# Nanobody mutations at a helix and loop of a HEPN domain-containing protein

A loop aspartate, surrounded by aromatic and arginine side chains of the starting nanobody, marks the site on this HEPN domain-containing protein from Gammaproteobacteria. All structures and binding effects here are computed, not measured, and may be mistaken.

Target: MDVTPEEVEDFVNGQFAQKLCDATAWFGHARALIASARISKESAAVLISHTEKSELENVCSFLYGLALENLFKAIWIHRKFGSPWEEDWLPQTKFPKEIQTHDLKKLAEKVDPKLVEKYDFSLELLTEAVTWAGRYPCGLKAGAGAYVRYSQVHDHAEEIYAKYRRFFTISR

Starting nanobody: QVQLQESGGGLVQAGGSLRLSCAASGNTYLTNRMGWYRQAPGKEREFVAAINEFGVTKYADSVKGRFTISRDNAKNTVYLQMNSLKPEDTAVYYCASEYREYWGQGTQVTVSS

Modelled complex:
């Protein structure tokens, strides 16, 4: 039996909606990125080359930043759509504009404004890591030619993850 | 913001039928997922039925086979056809959009013996 182009599109859109609105899928991504960030951090710690250590520390910040991005989106998605096992869960295909951002401060504000009060500088540095410093040697504009180092940024990412992962580890 | 207005409630004898309507106005971009919930006196609000932008439907077990949710996208209106009504269906029925973010004021349905 052949499928029509419309039937293929409907199937793909259905899979997209189920993933988009499944907060546990977003959390699973965050968990994997945290595991990867920890591996990168340990690898950087044993490197002798100052240049290679610095390069890997930037990638580590990128992975921590991506992990927190997925975590904050997971919490927002759960509050908006519920859990897939709830009786009234019914996914949609429109990506919410409220979370169409890599700005971790904006995402953190939507989760808990106190996150921004406590971790403002680290969230800003992790946002830069996600948008440019973990991807490229410089940003898109003058003034983004150096990524500022902050010795606590990775520890702060771990603190945030440890606190907010509990949203998903005790609810199913 | 979206505004939701329910209508079609009333008093009906057991075994009867009613059709509820929920008209959406304002920002109708916020009507991708529409649903019906109900709350009987002294009970928590419970899920009845939902429909998404593709017409996929879901029903609470207590209403499957008796209730049908549908939508008319041109009118930005969602409907709940309630057949074979029971006294247990007596409640205030609420329309909701965007999961449970926006609510109407509710319409009373009373099913007498």
């Amino acid at each position: 039996m052949d499928v029509t182009p419309e039937e293929v599109e409907d199937f793909v859109n259905g899979q997209f909606a189920q993933k988009l609105c499944d907060a546990t899928a977003w959390f699973g991504h965050a968990r994997a990125l945290i595991a990867s960030a920890r591996i990168s951090k340990e690898s950087a710690a044993v490197l002798i080359s100052h240049t290679e250590k610095s390069e890997l520390e930037n990638v580590c910040s990128f992975l921590y930043g991506l992990a927190l991005e997925n975590l904050f989106k997971a919490i927002w998605i759960h509050r908006k759509f519920g859990s897939p096992w709830e009786e009234d869960w019914l996914p949609q295909t429109k990506f919410p504009k409220e979370i169409q951002t890599h700005d971790l401060k904006k995402l953190a504000e939507k989760v808990d404004p106190k996150l921004v009060e406590k971790y403002d500088f680290s969230l800003e540095l992790l946002t830069e890591a996600v948008t440019w410093a973990g991807r490229y040697p410089c940003g898109l504009k003058a003034g983004a030619g150096a990524y500022v180092r902050y010795s606590q940024v990775h520890d702060h990412a771990e603190e945030i993850y440890a606190k907010y992962r509990r949203f998903f580890t005790i609810s199913r | 913001q979206v505004q939701l207005q329910e209508s079609g409630g009333g008093l009906v004898q057991a075994g009867g039928s009613l059709r509820l309507s929920c008209a959406a106005s304002g920002n109708t971009y916020l009507t991708n997922r529409m649903g019906w919930y109900r709350q009987a006196p002294g009970k928590e609000r419970e899920f009845v039925a939902a429909i998404n932008e593709f017409g996929v439907t879901k029903y609470a077990d207590s209403v499957k086979g008796r209730f049908t949710i549908s939508r008319d996208n041109a009118k930005n209106t969602v409907y709940l056809q309630m057949n074979s009504l029971k006294p247990e269906d007596t409640a205030v029925y609420y329309c909701a959009s965007e999961y449970r973010e926006y609510w109407g004021q509710g319409t009373q349905v009373t099913v007498s013996s």

Numbering is sequential along each chain and follows no antibody scheme. The aspartate, target D88, forms hydrogen bonds with binder Y37 and Y99 and a salt bridge with binder R100, while binder R33 bonds to its backbone and F47 rests against it. Each round mutates the best design so far, called the reference.

## Round 1: Y99S

The CDR3 mutation Y99S is predicted to bind worse. Binder Y99 lies against target K80, F81, G82 and D88 and hydrogen-bonds to E86 and D88. Serine is probably too short to span these residues, although the variant cannot be placed reliably. Y99 stays.

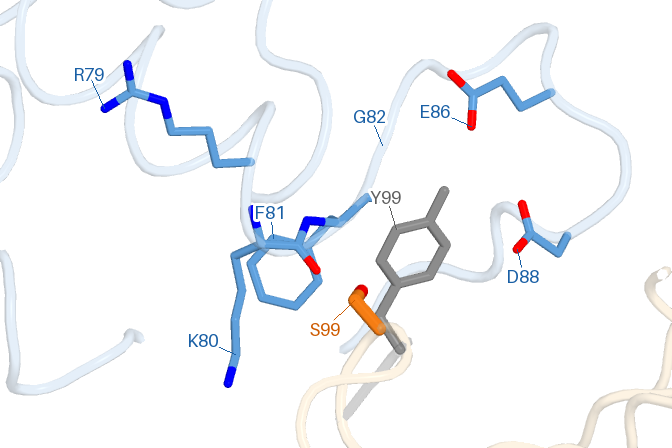
Y99S overlaid on the reference pose, with the old side chain gray, the new one orange and target residues, including K80, E86 and D88, blue. These views use one predicted model apiece and draw its polar contacts as dashes; the text goes by what most predictions agree on, which may be fewer bonds.

## Round 2: N32Y and E98N

With N32Y in CDR1 and E98N in CDR3, the nanobody is predicted to bind better and becomes the reference. Binder N32 touches target K94, whereas Y32 lies against W76, K80, F81 and P96, a largely nonpolar patch suited to a ring. Binder N98 still touches target K80 but gives up the salt bridge of the glutamate it replaces.

Elsewhere, binder L30 meets target E98, binder E53 hydrogen-bonds to target Q92, and binder Y99 trades its hydrogen bond to target D88 for a backbone bond with K80. Neither mutation is tested alone, so the gain belongs to the pair.

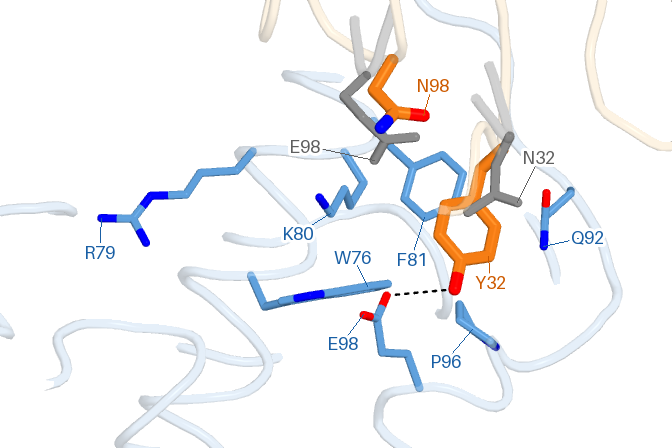
N32Y and E98N near target W76, K80, F81 and P96, with the old binder overlaid on the new pose.

## Round 3: Y99N

Y99N is predicted to bind far worse and is dropped. The reference tyrosine covers target K80, F81, G82, E86 and D88. Asparagine can hydrogen-bond but lacks the broad ring, which may explain why no dependable binding mode emerges.

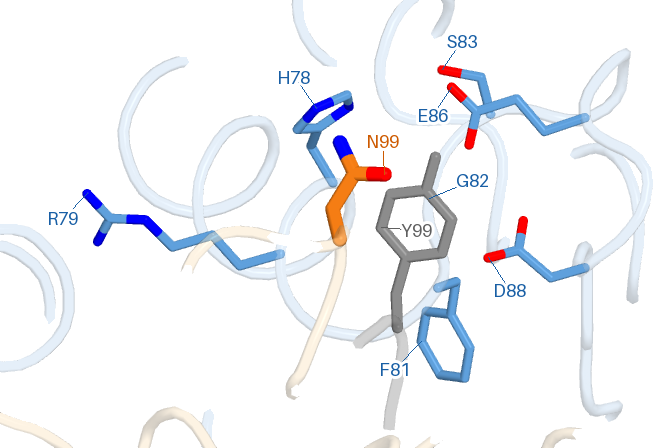
Y99N beside target F81, G82, E86 and D88.

## Round 4: N98K

Predicted binding is far worse with the binder mutation N98K, so N98 remains. The asparagine rests against target K80, next to R79. A lysine there would plausibly be repelled by both, though the variant's placement is uncertain.

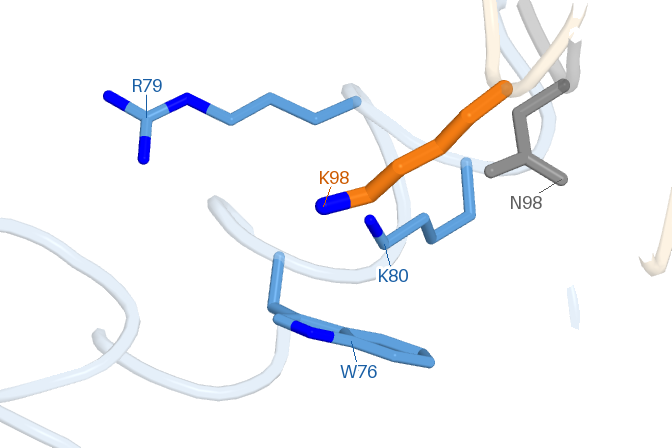
N98K overlaid on the reference pose near target W76, R79 and K80.

## Round 5: A50N

In CDR2, A50N is predicted to bind far worse and is set aside. Binder A50 only grazes target L90, and the variant has no reliable pose, so the contacts do not explain the loss. There may be little room for a larger side chain.

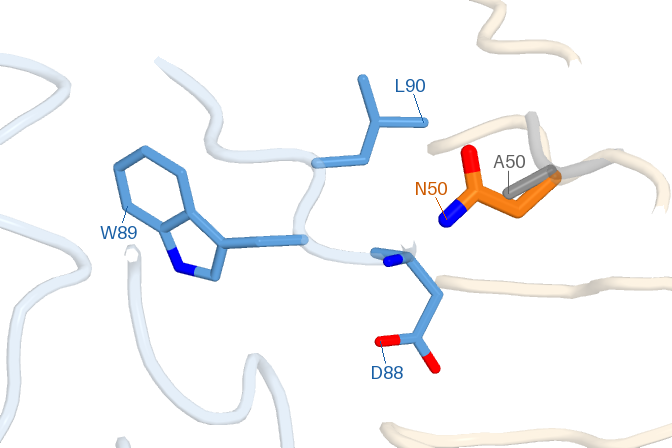
A50N overlaid on the reference pose near target D88, W89 and L90.

## Round 6: E101R

The CDR3 charge reversal E101R is predicted to bind far worse. In the reference, binder E101 lies against target K80 and forms a salt bridge with it. Arginine presumably turns that attraction into repulsion, though the complex is not modelled with confidence. E101 is kept.

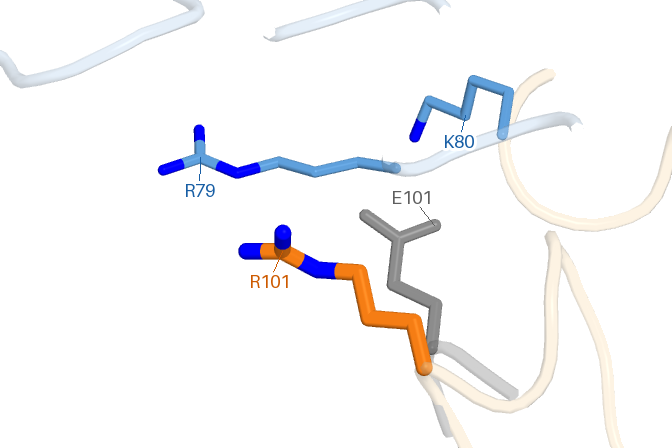
E101R overlaid on the reference pose beside target R79 and K80.

## Round 7: R33S

With R33S in CDR1, the nanobody is predicted to bind worse, and the reference stands. Binder R33 donates a hydrogen bond to the backbone of target D88. Serine probably cannot reach that far, although its position is unresolved.

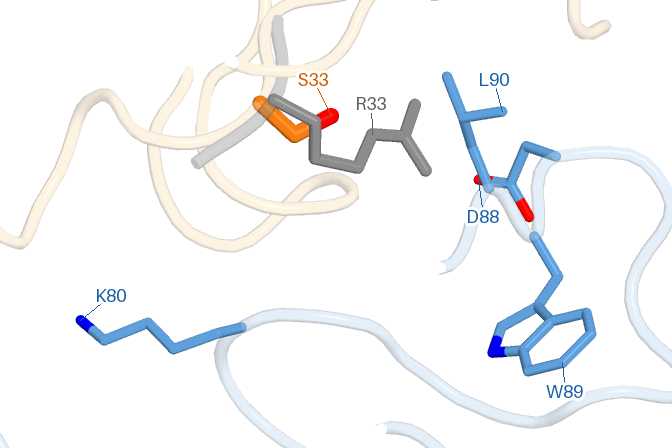
R33S overlaid on the reference pose near target K80, D88 and L90.

## Round 8: Y32D and Y99W

Together, Y32D and Y99W are predicted to bind far worse, and neither is kept. Aspartate removes the ring that rests on target W76 and F81, while tryptophan may be too bulky for the tyrosine's place by target G82 and D88. The variant has no trustworthy pose, and either mutation could be responsible.

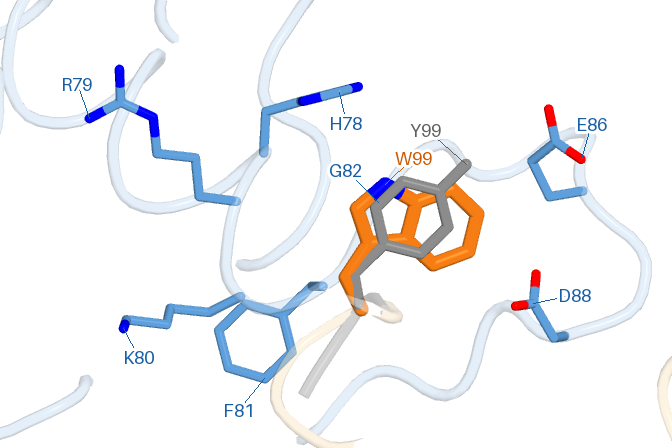
Y99W overlaid on the reference pose near target K80, G82, E86 and D88.

## Round 9: N52M

The CDR2 variant N52M is predicted to bind far worse and is discarded. Binder N52 touches target L90 and hydrogen-bonds to the backbone of P91. Methionine cannot donate that bond and is longer, either of which might account for its failure to dock convincingly.

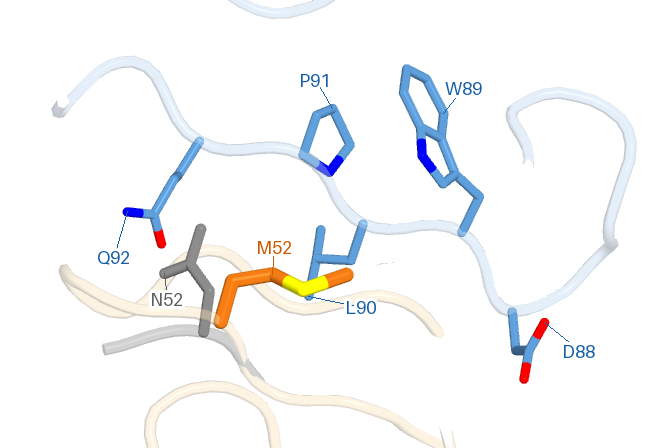
N52M overlaid on the reference pose near target L90, P91 and Q92.

## Round 10: N52W

Predicted binding is also far worse for N52W, so N52 stays. Again no clear pose emerges. Although target L90 is hydrophobic, both replacements suggest that the space beside it suits a compact polar group better than a large nonpolar one.

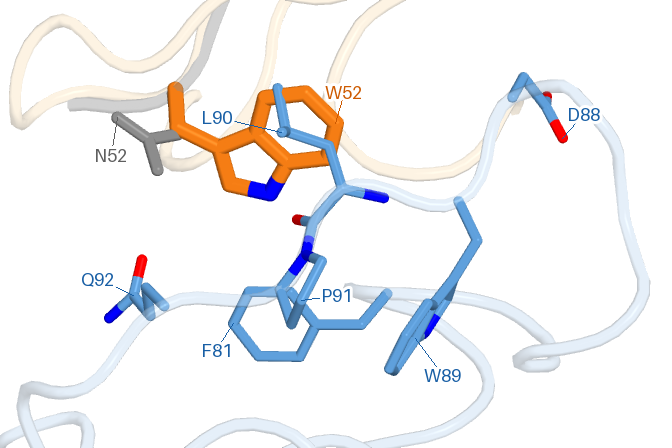
N52W overlaid on the reference pose near target F81, L90 and P91.

## Round 11: F54E

F54E, in CDR2, is predicted to bind better and joins the reference. Binder F54 lies against target Q92 and K94, whereas E54 forms a salt bridge with target K80. That attraction appears to outweigh the nearby negative charge of target E98. Binder Y99 also stops packing against target K80 and gains a backbone hydrogen bond with R79.

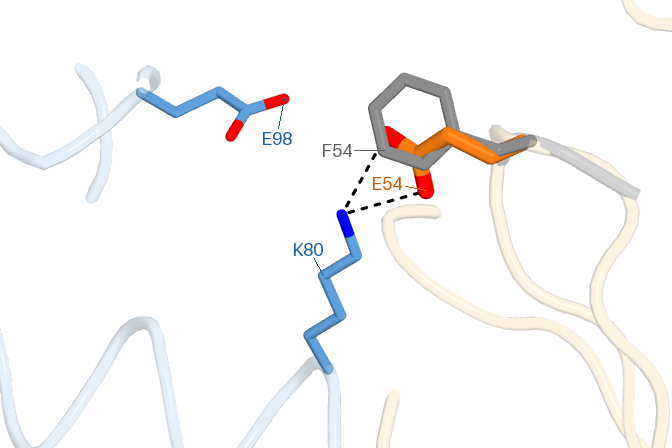
F54E near target K80 and E98, with the old binder overlaid on the new pose.

## Round 12: E53D

Shortening the neighboring side chain with E53D gives a design that is predicted to bind better and becomes the reference. Binder E53 has no consistent target contact at this stage, but D53 forms a salt bridge with target K80. Binder R33 also gains a hydrogen bond to that lysine's backbone. Since the charge is unchanged, the benefit probably comes from carboxylate placement.

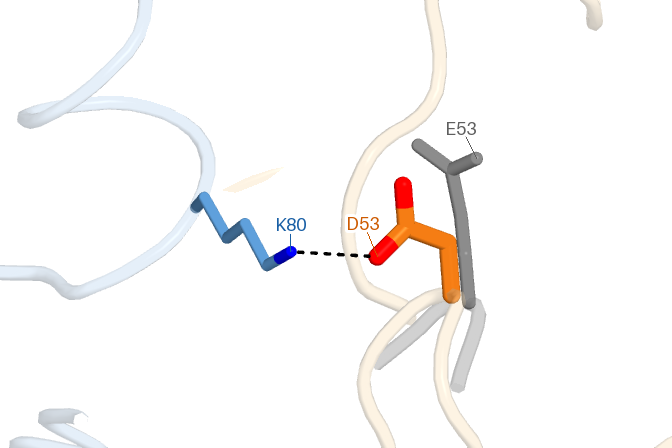
E53D beside target K80.

## Round 13: R33D and I51W

The pair R33D and I51W is predicted to bind far worse and is dropped. Binder R33 now lies along target R79 and K80 and bonds to the backbones of K80, F81 and D88, whereas binder I51 only brushes target L90. Aspartate cannot donate those bonds, a plausible cause, but the pose is uncertain and the bulky tryptophan may contribute.

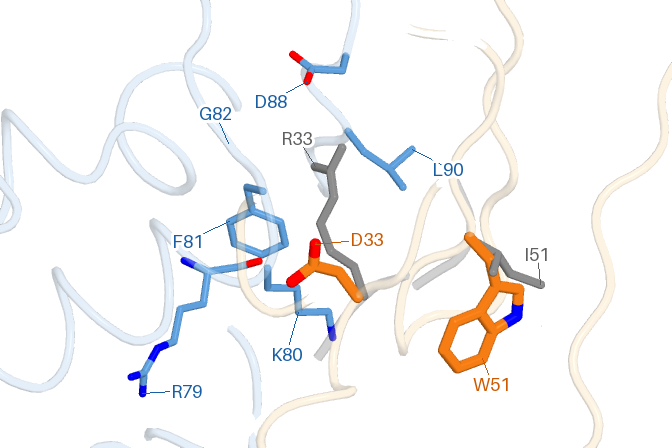
R33D and I51W overlaid on the reference pose near target K80, F81, D88 and L90.

## Round 14: A50L and Y99R

Combining A50L with Y99R makes predicted binding far worse, so the reference is unchanged. Leucine may crowd the space near target L90, and arginine may fit poorly where the tyrosine meets target H78, R79, G82, S83 and D88. The variant is not reliably placed, and the two effects cannot be separated.

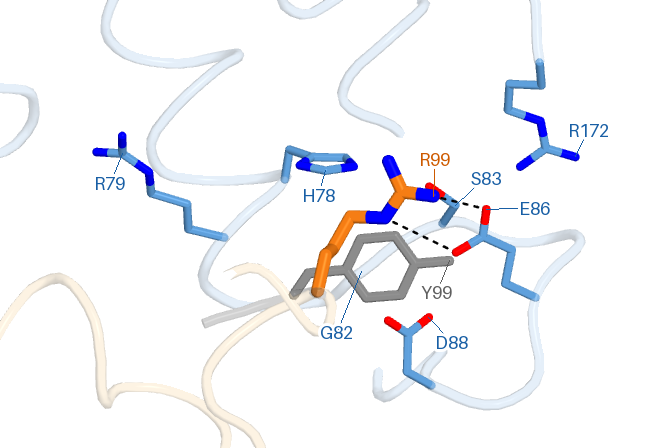
Y99R near target H78, R79, E86 and D88.

## Round 15: Y99D

Y99D is predicted to bind far worse and is not kept. Binder D99 touches and hydrogen-bonds to target H78, but it gives up the tyrosine's wider packing and brings negative charge close to target D88. Both changes probably hurt. Binder Y32 and R33 find new hydrogen bonds, while L30 and Y32 lose contacts with target K110 and R33 loses its bond to the target K80 backbone.

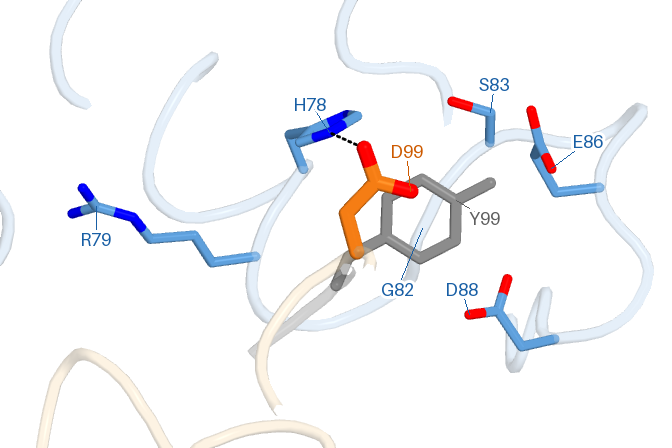
Y99D near target H78, R79 and D88.

## The resulting design

The best design comes from round 12 and carries N32Y, E53D, F54E and E98N. It is predicted to bind far better than the starting nanobody, and its interface is modelled with confidence.

Final nanobody: QVQLQESGGGLVQAGGSLRLSCAASGNTYLTYRMGWYRQAPGKEREFVAAINDEGVTKYADSVKGRFTISRDNAKNTVYLQMNSLKPEDTAVYYCASNYREYWGQGTQVTVSS

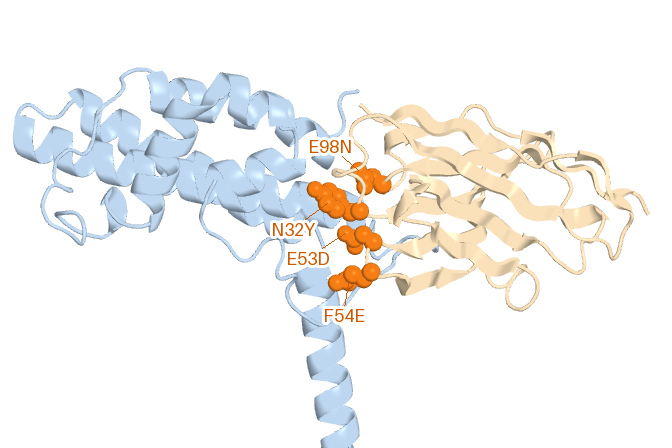
The whole final complex, with the target pale blue, the binder pale orange and side chains that differ from the start as orange spheres.

## What this target wants from a binder

The predictions favor matching a basic helix and an acidic loop with opposite charges. On the helix, target K80 pairs with binder D53 and E54, and target R79 with binder E101. On the loop, target E86 and D88 pair with binder R100, supported by framework Y37, F47 and K58, although these binder positions are not tested by mutation.

Between helix and loop, the models prefer tyrosine at binder position 99 for broad packing and arginine at 33 for hydrogen bonds to the target backbone. They also favor tyrosine at 32, against target W76, together with neutral asparagine at 98. Near target L90, they prefer small alanine at binder position 50 and compact, polar asparagine at 52.

The predictions argue against positive charge at binder positions 98 and 101, small polar or acidic replacements at 99, a short side chain at 33, and added bulk at 50 or 52.